Side-chain swaps in a nanobody against an AraC-type sugar-binding domain

A phenylalanine on a strand of the target sits amid the nanobody's CDR1 and CDR3 loops. The target is an AraC-type arabinose-binding/dimerisation domain-containing protein from Fluviispira, possibly just one domain of it. Structures and outcomes are all computed, so every change in binding is a prediction, never a measurement.

Target: MPIKRTILKNDKSIFIVKLNLDANDFIAEHSSSAIVTATVTSGLGIFNVGGIENKICQGSFIFMNPDEKHSIQAFESLELIVHHINISHKVSIEAGHICGMTKN

Starting nanobody: QVQLVESGGGLVQAGGTLKLSCAASGSLSSFRNFAWYRQAPGKQRELVASINSGDIIYYADSVKGRFTISKDNAENTLYLRMNSLKPEDTAVYYCKASRPRGRDSESYWGQGTQVTVSS

Predicted starting complex, target first:
Amino acid sequence: MPIKRTILKNDKSIFIVKLNLDANDFIAEHSSSAIVTATVTSGLGIFNVGGIENKICQGSFIFMNPDEKHSIQAFESLELIVHHINISHKVSIEAGHICGMTKN
Amino acid sequence: QVQLVESGGGLVQAGGTLKLSCAASGSLSSFRNFAWYRQAPGKQRELVASINSGDIIYYADSVKGRFTISKDNAENTLYLRMNSLKPEDTAVYYCKASRPRGRDSESYWGQGTQVTVSS
């Protein structure tokens, strides 16, 4: 069950991809040299950044500095738009919207 | 190759309890996500509950408060305890375990165990 990746934009400064995960699929832990943002367009899941598990749902936004390790697990079919932004220095931003799922 | 075998299904009256088990033929130490699915006749297979290697648990709304997922790493076994069973819970129940394959995941499915809840 490969993750469906749809390239929306690909150049030297920016790479934009739409990700579609089936329920209970995941993208294993990895990192990027770019700034990475992820916006959830539908579904539910967990977005792990730097060892912190963020519950995500439609409207959730996650920002990752370069080299932050991250992984994604889908609970329902999950769709995200992901931007990889190449810059020469790090930028800080607060973590995005988090859905009200609980750890049990 | 890992094989998953479900057991513990059967016929039970509404309001009753069943505990499903999913035994793995090998170690689950490389696996990160574990889940129970179910499929009623004429319906699509649906996620019931999942647990990851960090013990983050998800339940479908239809089973919250009634079902409990757990795993036993020493026994390489995934469980689903089902309380307050309803006729709507009648389905074949499948376990699923997933592990990394490159950046993506690969999944293994059990053959299923029938749960029938009579009114």

Numbering is sequential along each chain, and all swaps are in the binder. The phenylalanine is target F26, while binder CDR2 lies near a second one, target F75.

Trial 1, Y58W+R103D, ranks worse than the starting design. Binder Y58 rests on target F75, while binder R103 lies against target I27 and H30 and shares a backbone hydrogen bond with A28. The variant has no reliable placement, so its contacts are unknown.

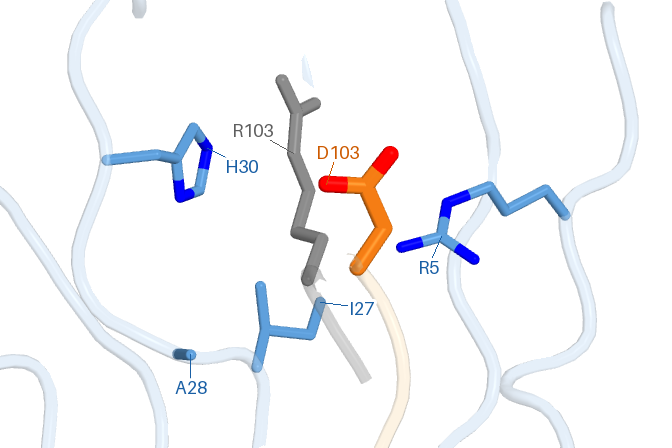
R103D, overlaid on the earlier pose, beside target R5, I27, A28 and H30, with the old side chain gray, the new one orange and target residues blue. Dashes in these pictures mark polar contacts in a single prediction; the text goes by what most predictions agree on, which may be fewer bonds.

Trial 2, I57T+R103H, is disfavored by the calculation. Binder I57 has no consistent target contact, making the loss of arginine's long stem beside target I27 the likelier cause, though the resulting pose is uncertain.

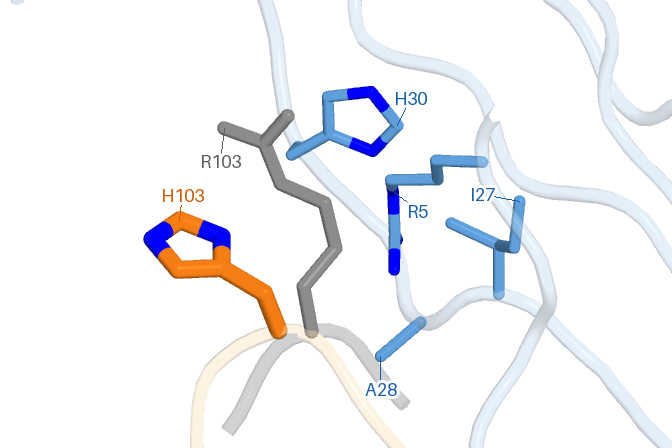
R103H beside target R5, I27, A28 and H30.

Trial 3, Y58V+R103T, scores below the starting design. Both side chains shrink, which could weaken packing on target F75 and I27, but no dependable structure confirms this.

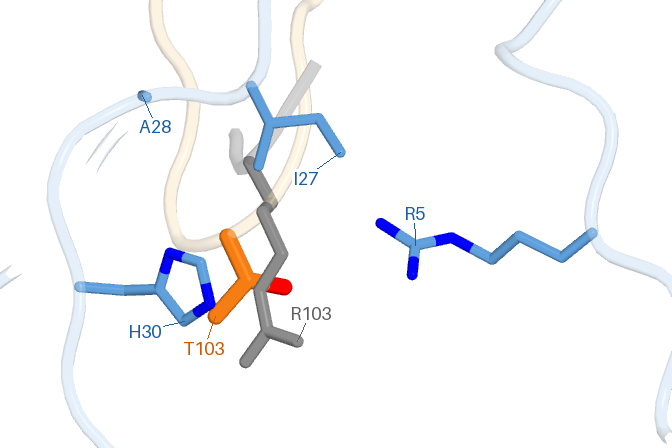
R103T near target R5, I27, A28 and H30.

Trial 4, S50R+S98F, is predicted to be deleterious. Binder S50 grazes target N24, Q73 and F75, and binder S98 meets F26. The pose is unresolved, though large replacements may crowd these spots.

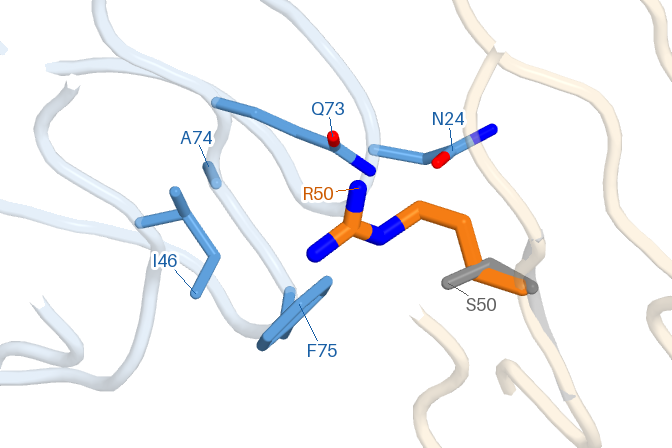
S50R, overlaid on the earlier pose, with target N24, I46, Q73, A74 and F75.

Trial 5, R103N+D104V+S107P, ranks worse, with no trustworthy pose. Valine cannot keep binder D104's salt bridge to target R5, and proline constrains the backbone near target D25. Any of the swaps could be responsible.

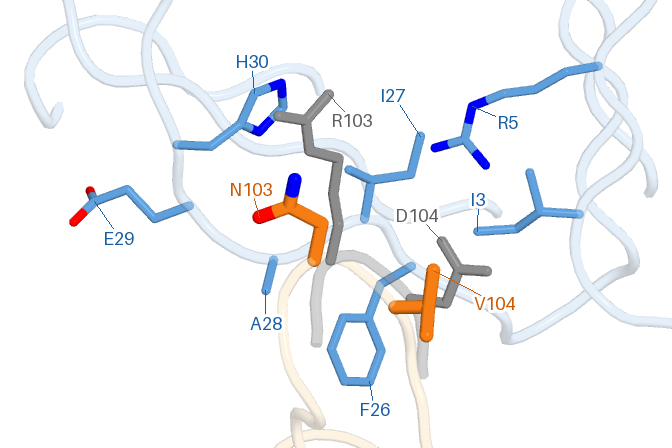
R103N and D104V with target I3, R5 and F26 through H30.

In trial 6, the calculation disfavors R32V+F34V+N52Q and leaves its placement unclear. Binder R32 leans on target F26, binder F34 brushes N24, and binder N52 hydrogen-bonds to Q73. Valine has less reach than arginine, and glutamine's extra carbon may misplace the amide.

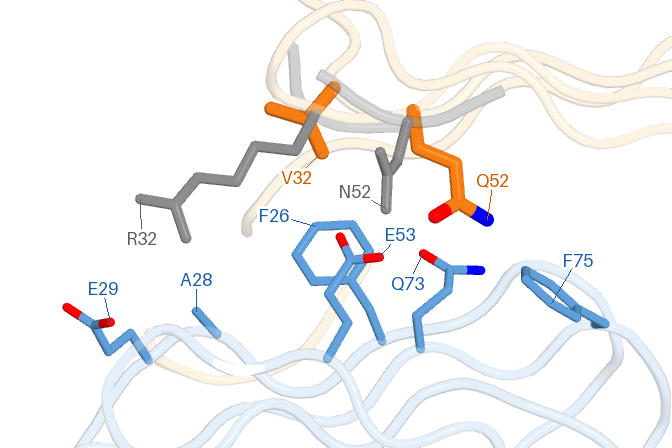
N52Q and R32V with target F26, A28, E29, E53, Q73 and F75.

Trial 7, I56M+K96A+G102S, scores below the starting design. Binder I56 touches target I46 and E53, and binder G102 skims A28. The new pose is doubtful, but alanine necessarily gives up binder K96's salt bridge to target D25 and its hydrogen bond to the A23 backbone, a plausible cost.

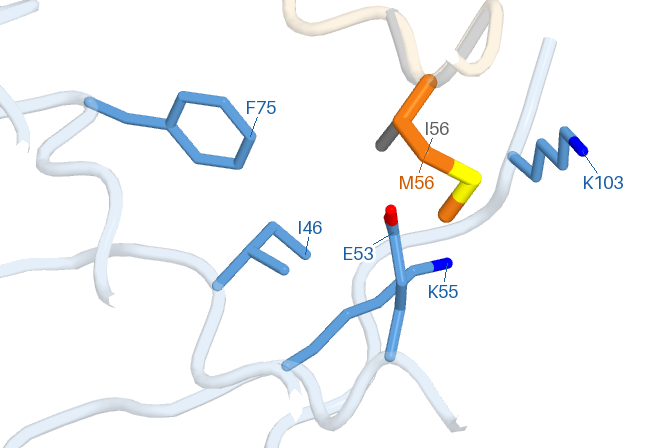
I56M, overlaid on the earlier pose, with target I46, E53, K55, F75 and K103.

Trial 8, Y58V+R99K+S107R, also ranks worse. Binder R99 and S107 only graze target F26 and D25, respectively. Losing the ring against target F75 may matter more, although there is no firm pose to check.

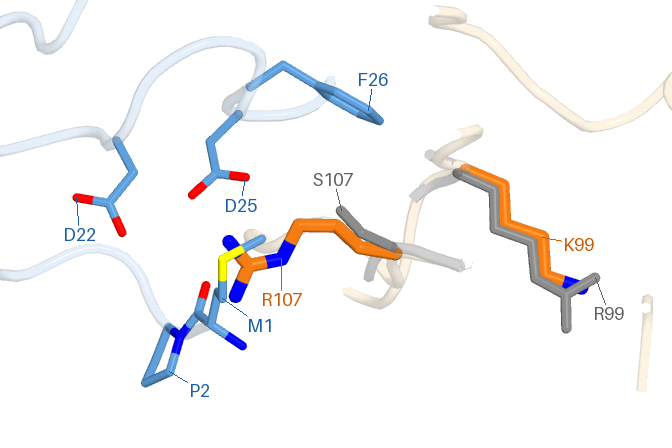
S107R and R99K, overlaid on the earlier pose, with target M1, P2, D22, D25 and F26.

Trial 9, F34K+I56Y+R99L, is predicted to be deleterious, and its pose is unsettled. Position 34 usually faces a nanobody's core, so lysine might disturb the fold, obscuring whatever tyrosine does near target I46.

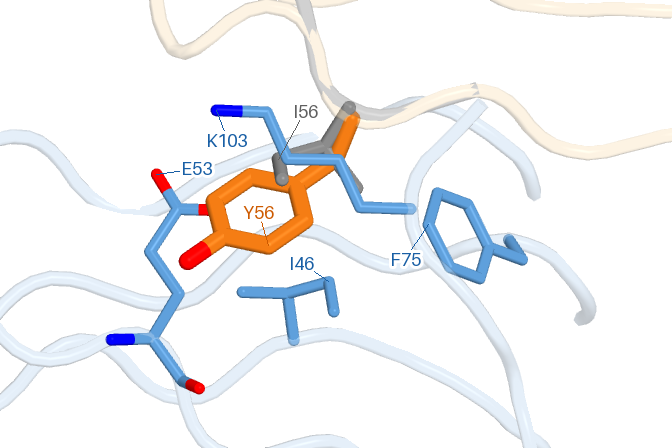
I56Y, overlaid on the earlier pose, with target I46, E53, F75 and K103.

Trial 10, S98G+R103I, is favored by the calculation. Binder I103 keeps arginine's contacts with target I27 and H30 and the backbone bond to A28, suggesting that this spot needs no positive charge. Binder G98 now only brushes target F26. Elsewhere, binder N33 gains hydrogen bonds to the side chain and backbone of target N24, and binder I56 reaches F75. The loops may be settling better, though neither swap can be credited alone. Both carry forward in the best design so far.

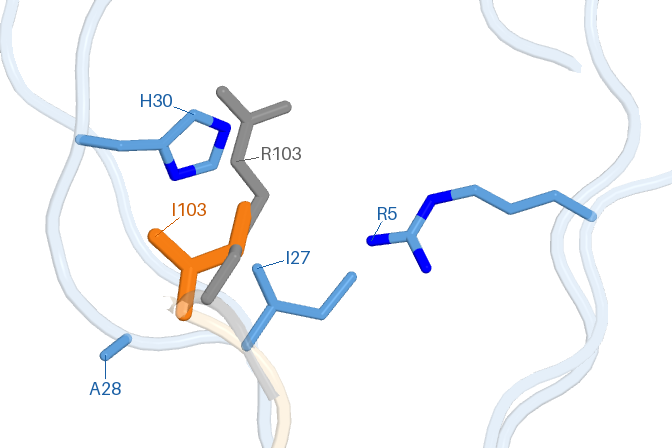
R103I beside target R5, I27, A28 and H30.

Trial 11, R32N+Y58H, ranks worse than the best design so far. Binder N32 still meets target F26. In the parent design, binder Y58 spans target L44, F75 and E76 and hydrogen-bonds to E76, whereas histidine retains only F75. Binder I56 also shifts from target F75 to E53. Thinner coverage of F75's surroundings may explain the decline.

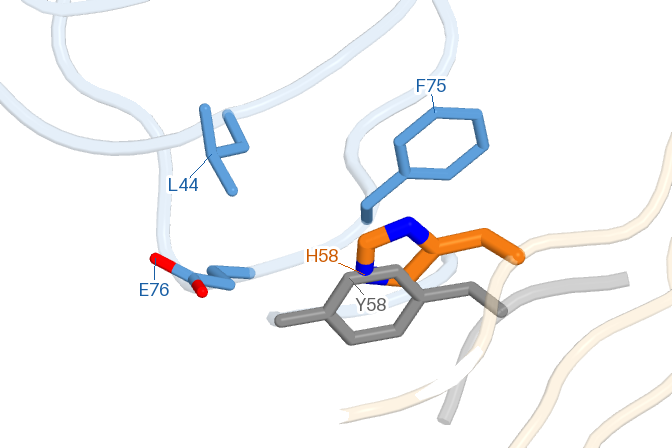
Y58H with target L44, F75 and E76.

Trial 12, N33D+A35I+I56F, scores far below the best design so far and cannot be placed reliably. Aspartate lacks the hydrogen-bond donor that binder N33 offers target N24, and isoleucine may crowd N24 where binder A35 fits. The effect of phenylalanine near target F75 cannot be separated out.

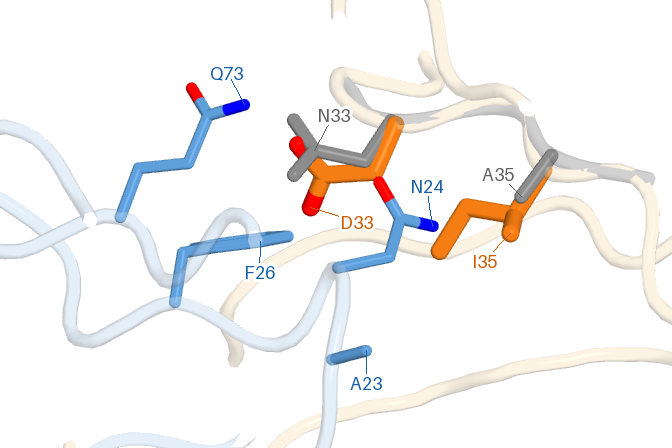
N33D and A35I, overlaid on the earlier pose, with target A23, N24, F26 and Q73.

Trial 13, I56V+I103L+S105Y, is strongly disfavored, with an uncertain pose. The first two swaps are conservative changes beside target F75 and I27. Binder S105, however, lies close along the target strand, hydrogen-bonding to D25 and the F26 backbone, where a tyrosine ring probably cannot fit.

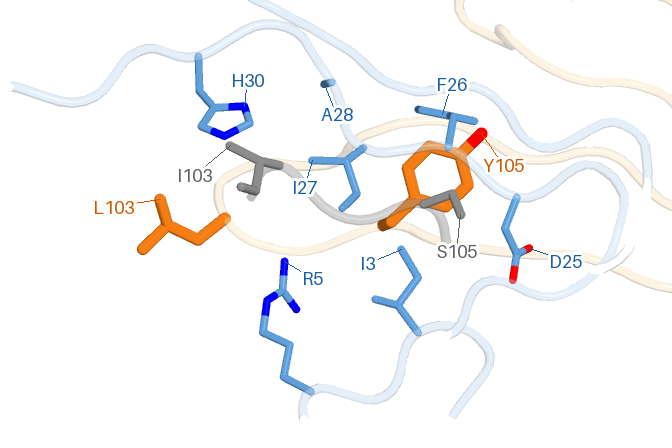
S105Y and I103L, overlaid on the earlier pose, with target I3, R5, D25 through A28 and H30.

Trial 14, I56W+Y58H+E106Y, ranks far better. Where isoleucine touched just target F75, binder W56 covers I46, E53 and F75 and hydrogen-bonds to E53. Tryptophan's broad ring and NH group seem suited to this mix of nonpolar and acidic neighbors. Binder H58 touches target F75 and E76 but loses L44 and tyrosine's hydrogen bond. Position 106 has no consistent contact before or after.

Nearby, binder N52 gains a hydrogen bond to target N24 and contact with F75, and the backbone of binder S53 bonds to Q73, while binder N33 loses its bond to the N24 side chain. Since Y58H also appears in the disfavored trial 11, tryptophan is the likeliest contributor, though it is never tested alone. All three swaps join the best design so far.

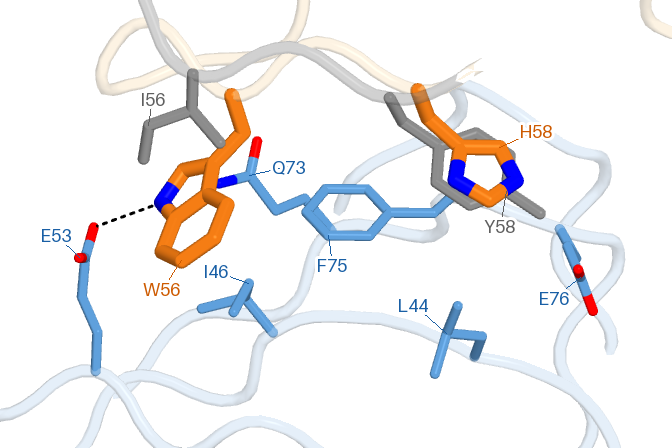
I56W and Y58H with target L44, I46, E53, Q73, F75 and E76.

Trial 15, A35V+S53V, is predicted to be strongly deleterious. Binder V35 still touches target N24, but V53 meets target F26 and loses the backbone bond to Q73. Binder S50 also parts from target N24, and binder H58 from E76. The branched side chains may push CDR2 out of position.

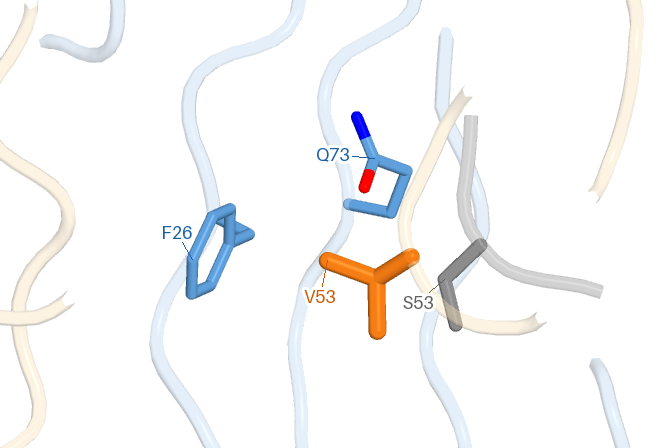
S53V with target F26 and Q73.

Trial 16, K96R+R99S+S107L, ranks far worse and yields no credible pose. Binder positions 99 and 107 make only glancing contacts. Arginine preserves the charge at 96, but its wider tip may not match lysine's fit with target A23 and D25.

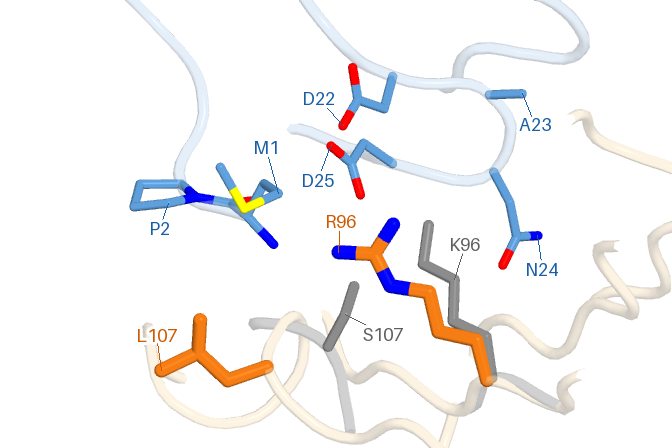
K96R and S107L, overlaid on the earlier pose, with target M1, P2 and D22 through D25.

Trial 17, F34Y+D104E+S105G, scores far below the best design so far, with its placement in doubt. Binder F34 bonds to target N24 through its backbone, which tyrosine could still do. Glutamate lengthens the partner of target R5, and glycine removes binder S105's hydroxyl beside target D25 and F26. Either could loosen CDR3.

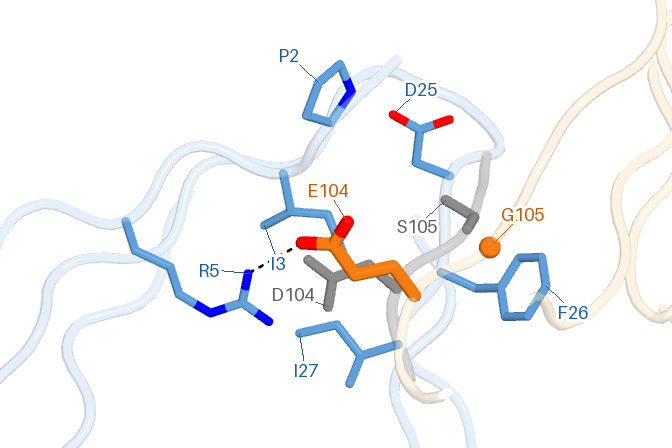
D104E and S105G with target P2, I3, R5, D25, F26 and I27.

The best design overall comes from trial 14 and carries I56W+Y58H+S98G+R103I+E106Y. It ranks far better than the start, and its interface is predicted with confidence.

Final nanobody: QVQLVESGGGLVQAGGTLKLSCAASGSLSSFRNFAWYRQAPGKQRELVASINSGDWIHYADSVKGRFTISKDNAENTLYLRMNSLKPEDTAVYYCKAGRPRGIDSYSYWGQGTQVTVSS

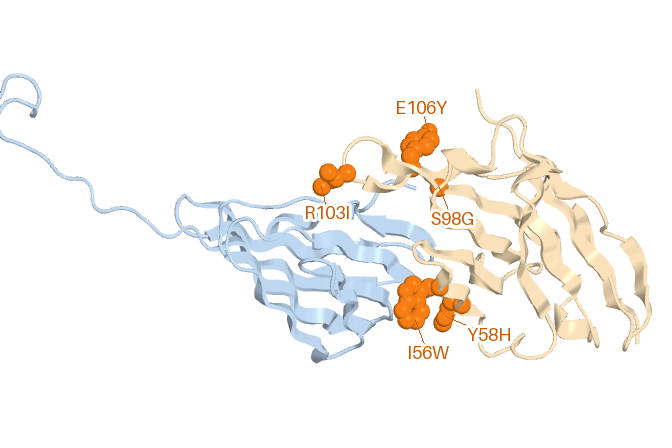
The final complex, with the target pale blue, the binder pale orange and side chains that differ from the start as orange spheres.

For this target, the predictions favor a binder that follows the stretch from A23 to A28 with hydrogen bonds while covering F26 and F75. In CDR3, that means lysine at 96 for target A23 and D25, aspartate at 104 for R5, a small hydroxyl at 105 for D25 and the F26 backbone, and nonpolar isoleucine at 103 against I27 and H30, paired with glycine at 98. Binder R32, N33 and P100 surround target F26. In CDR2, the favored combination is tryptophan at 56 across target I46, E53 and F75, with a ring at 58. Target N24 is met by binder amides at 33 and 52 and the backbone at 34, and target A23 by binder Y37 and L47.

The predictions argue against added bulk at binder positions 35, 50, 53, 98 and 105, short polar residues at 103, and even charge-preserving swaps at 96 and 104. Each of these lessons is an inference from swaps made in combination.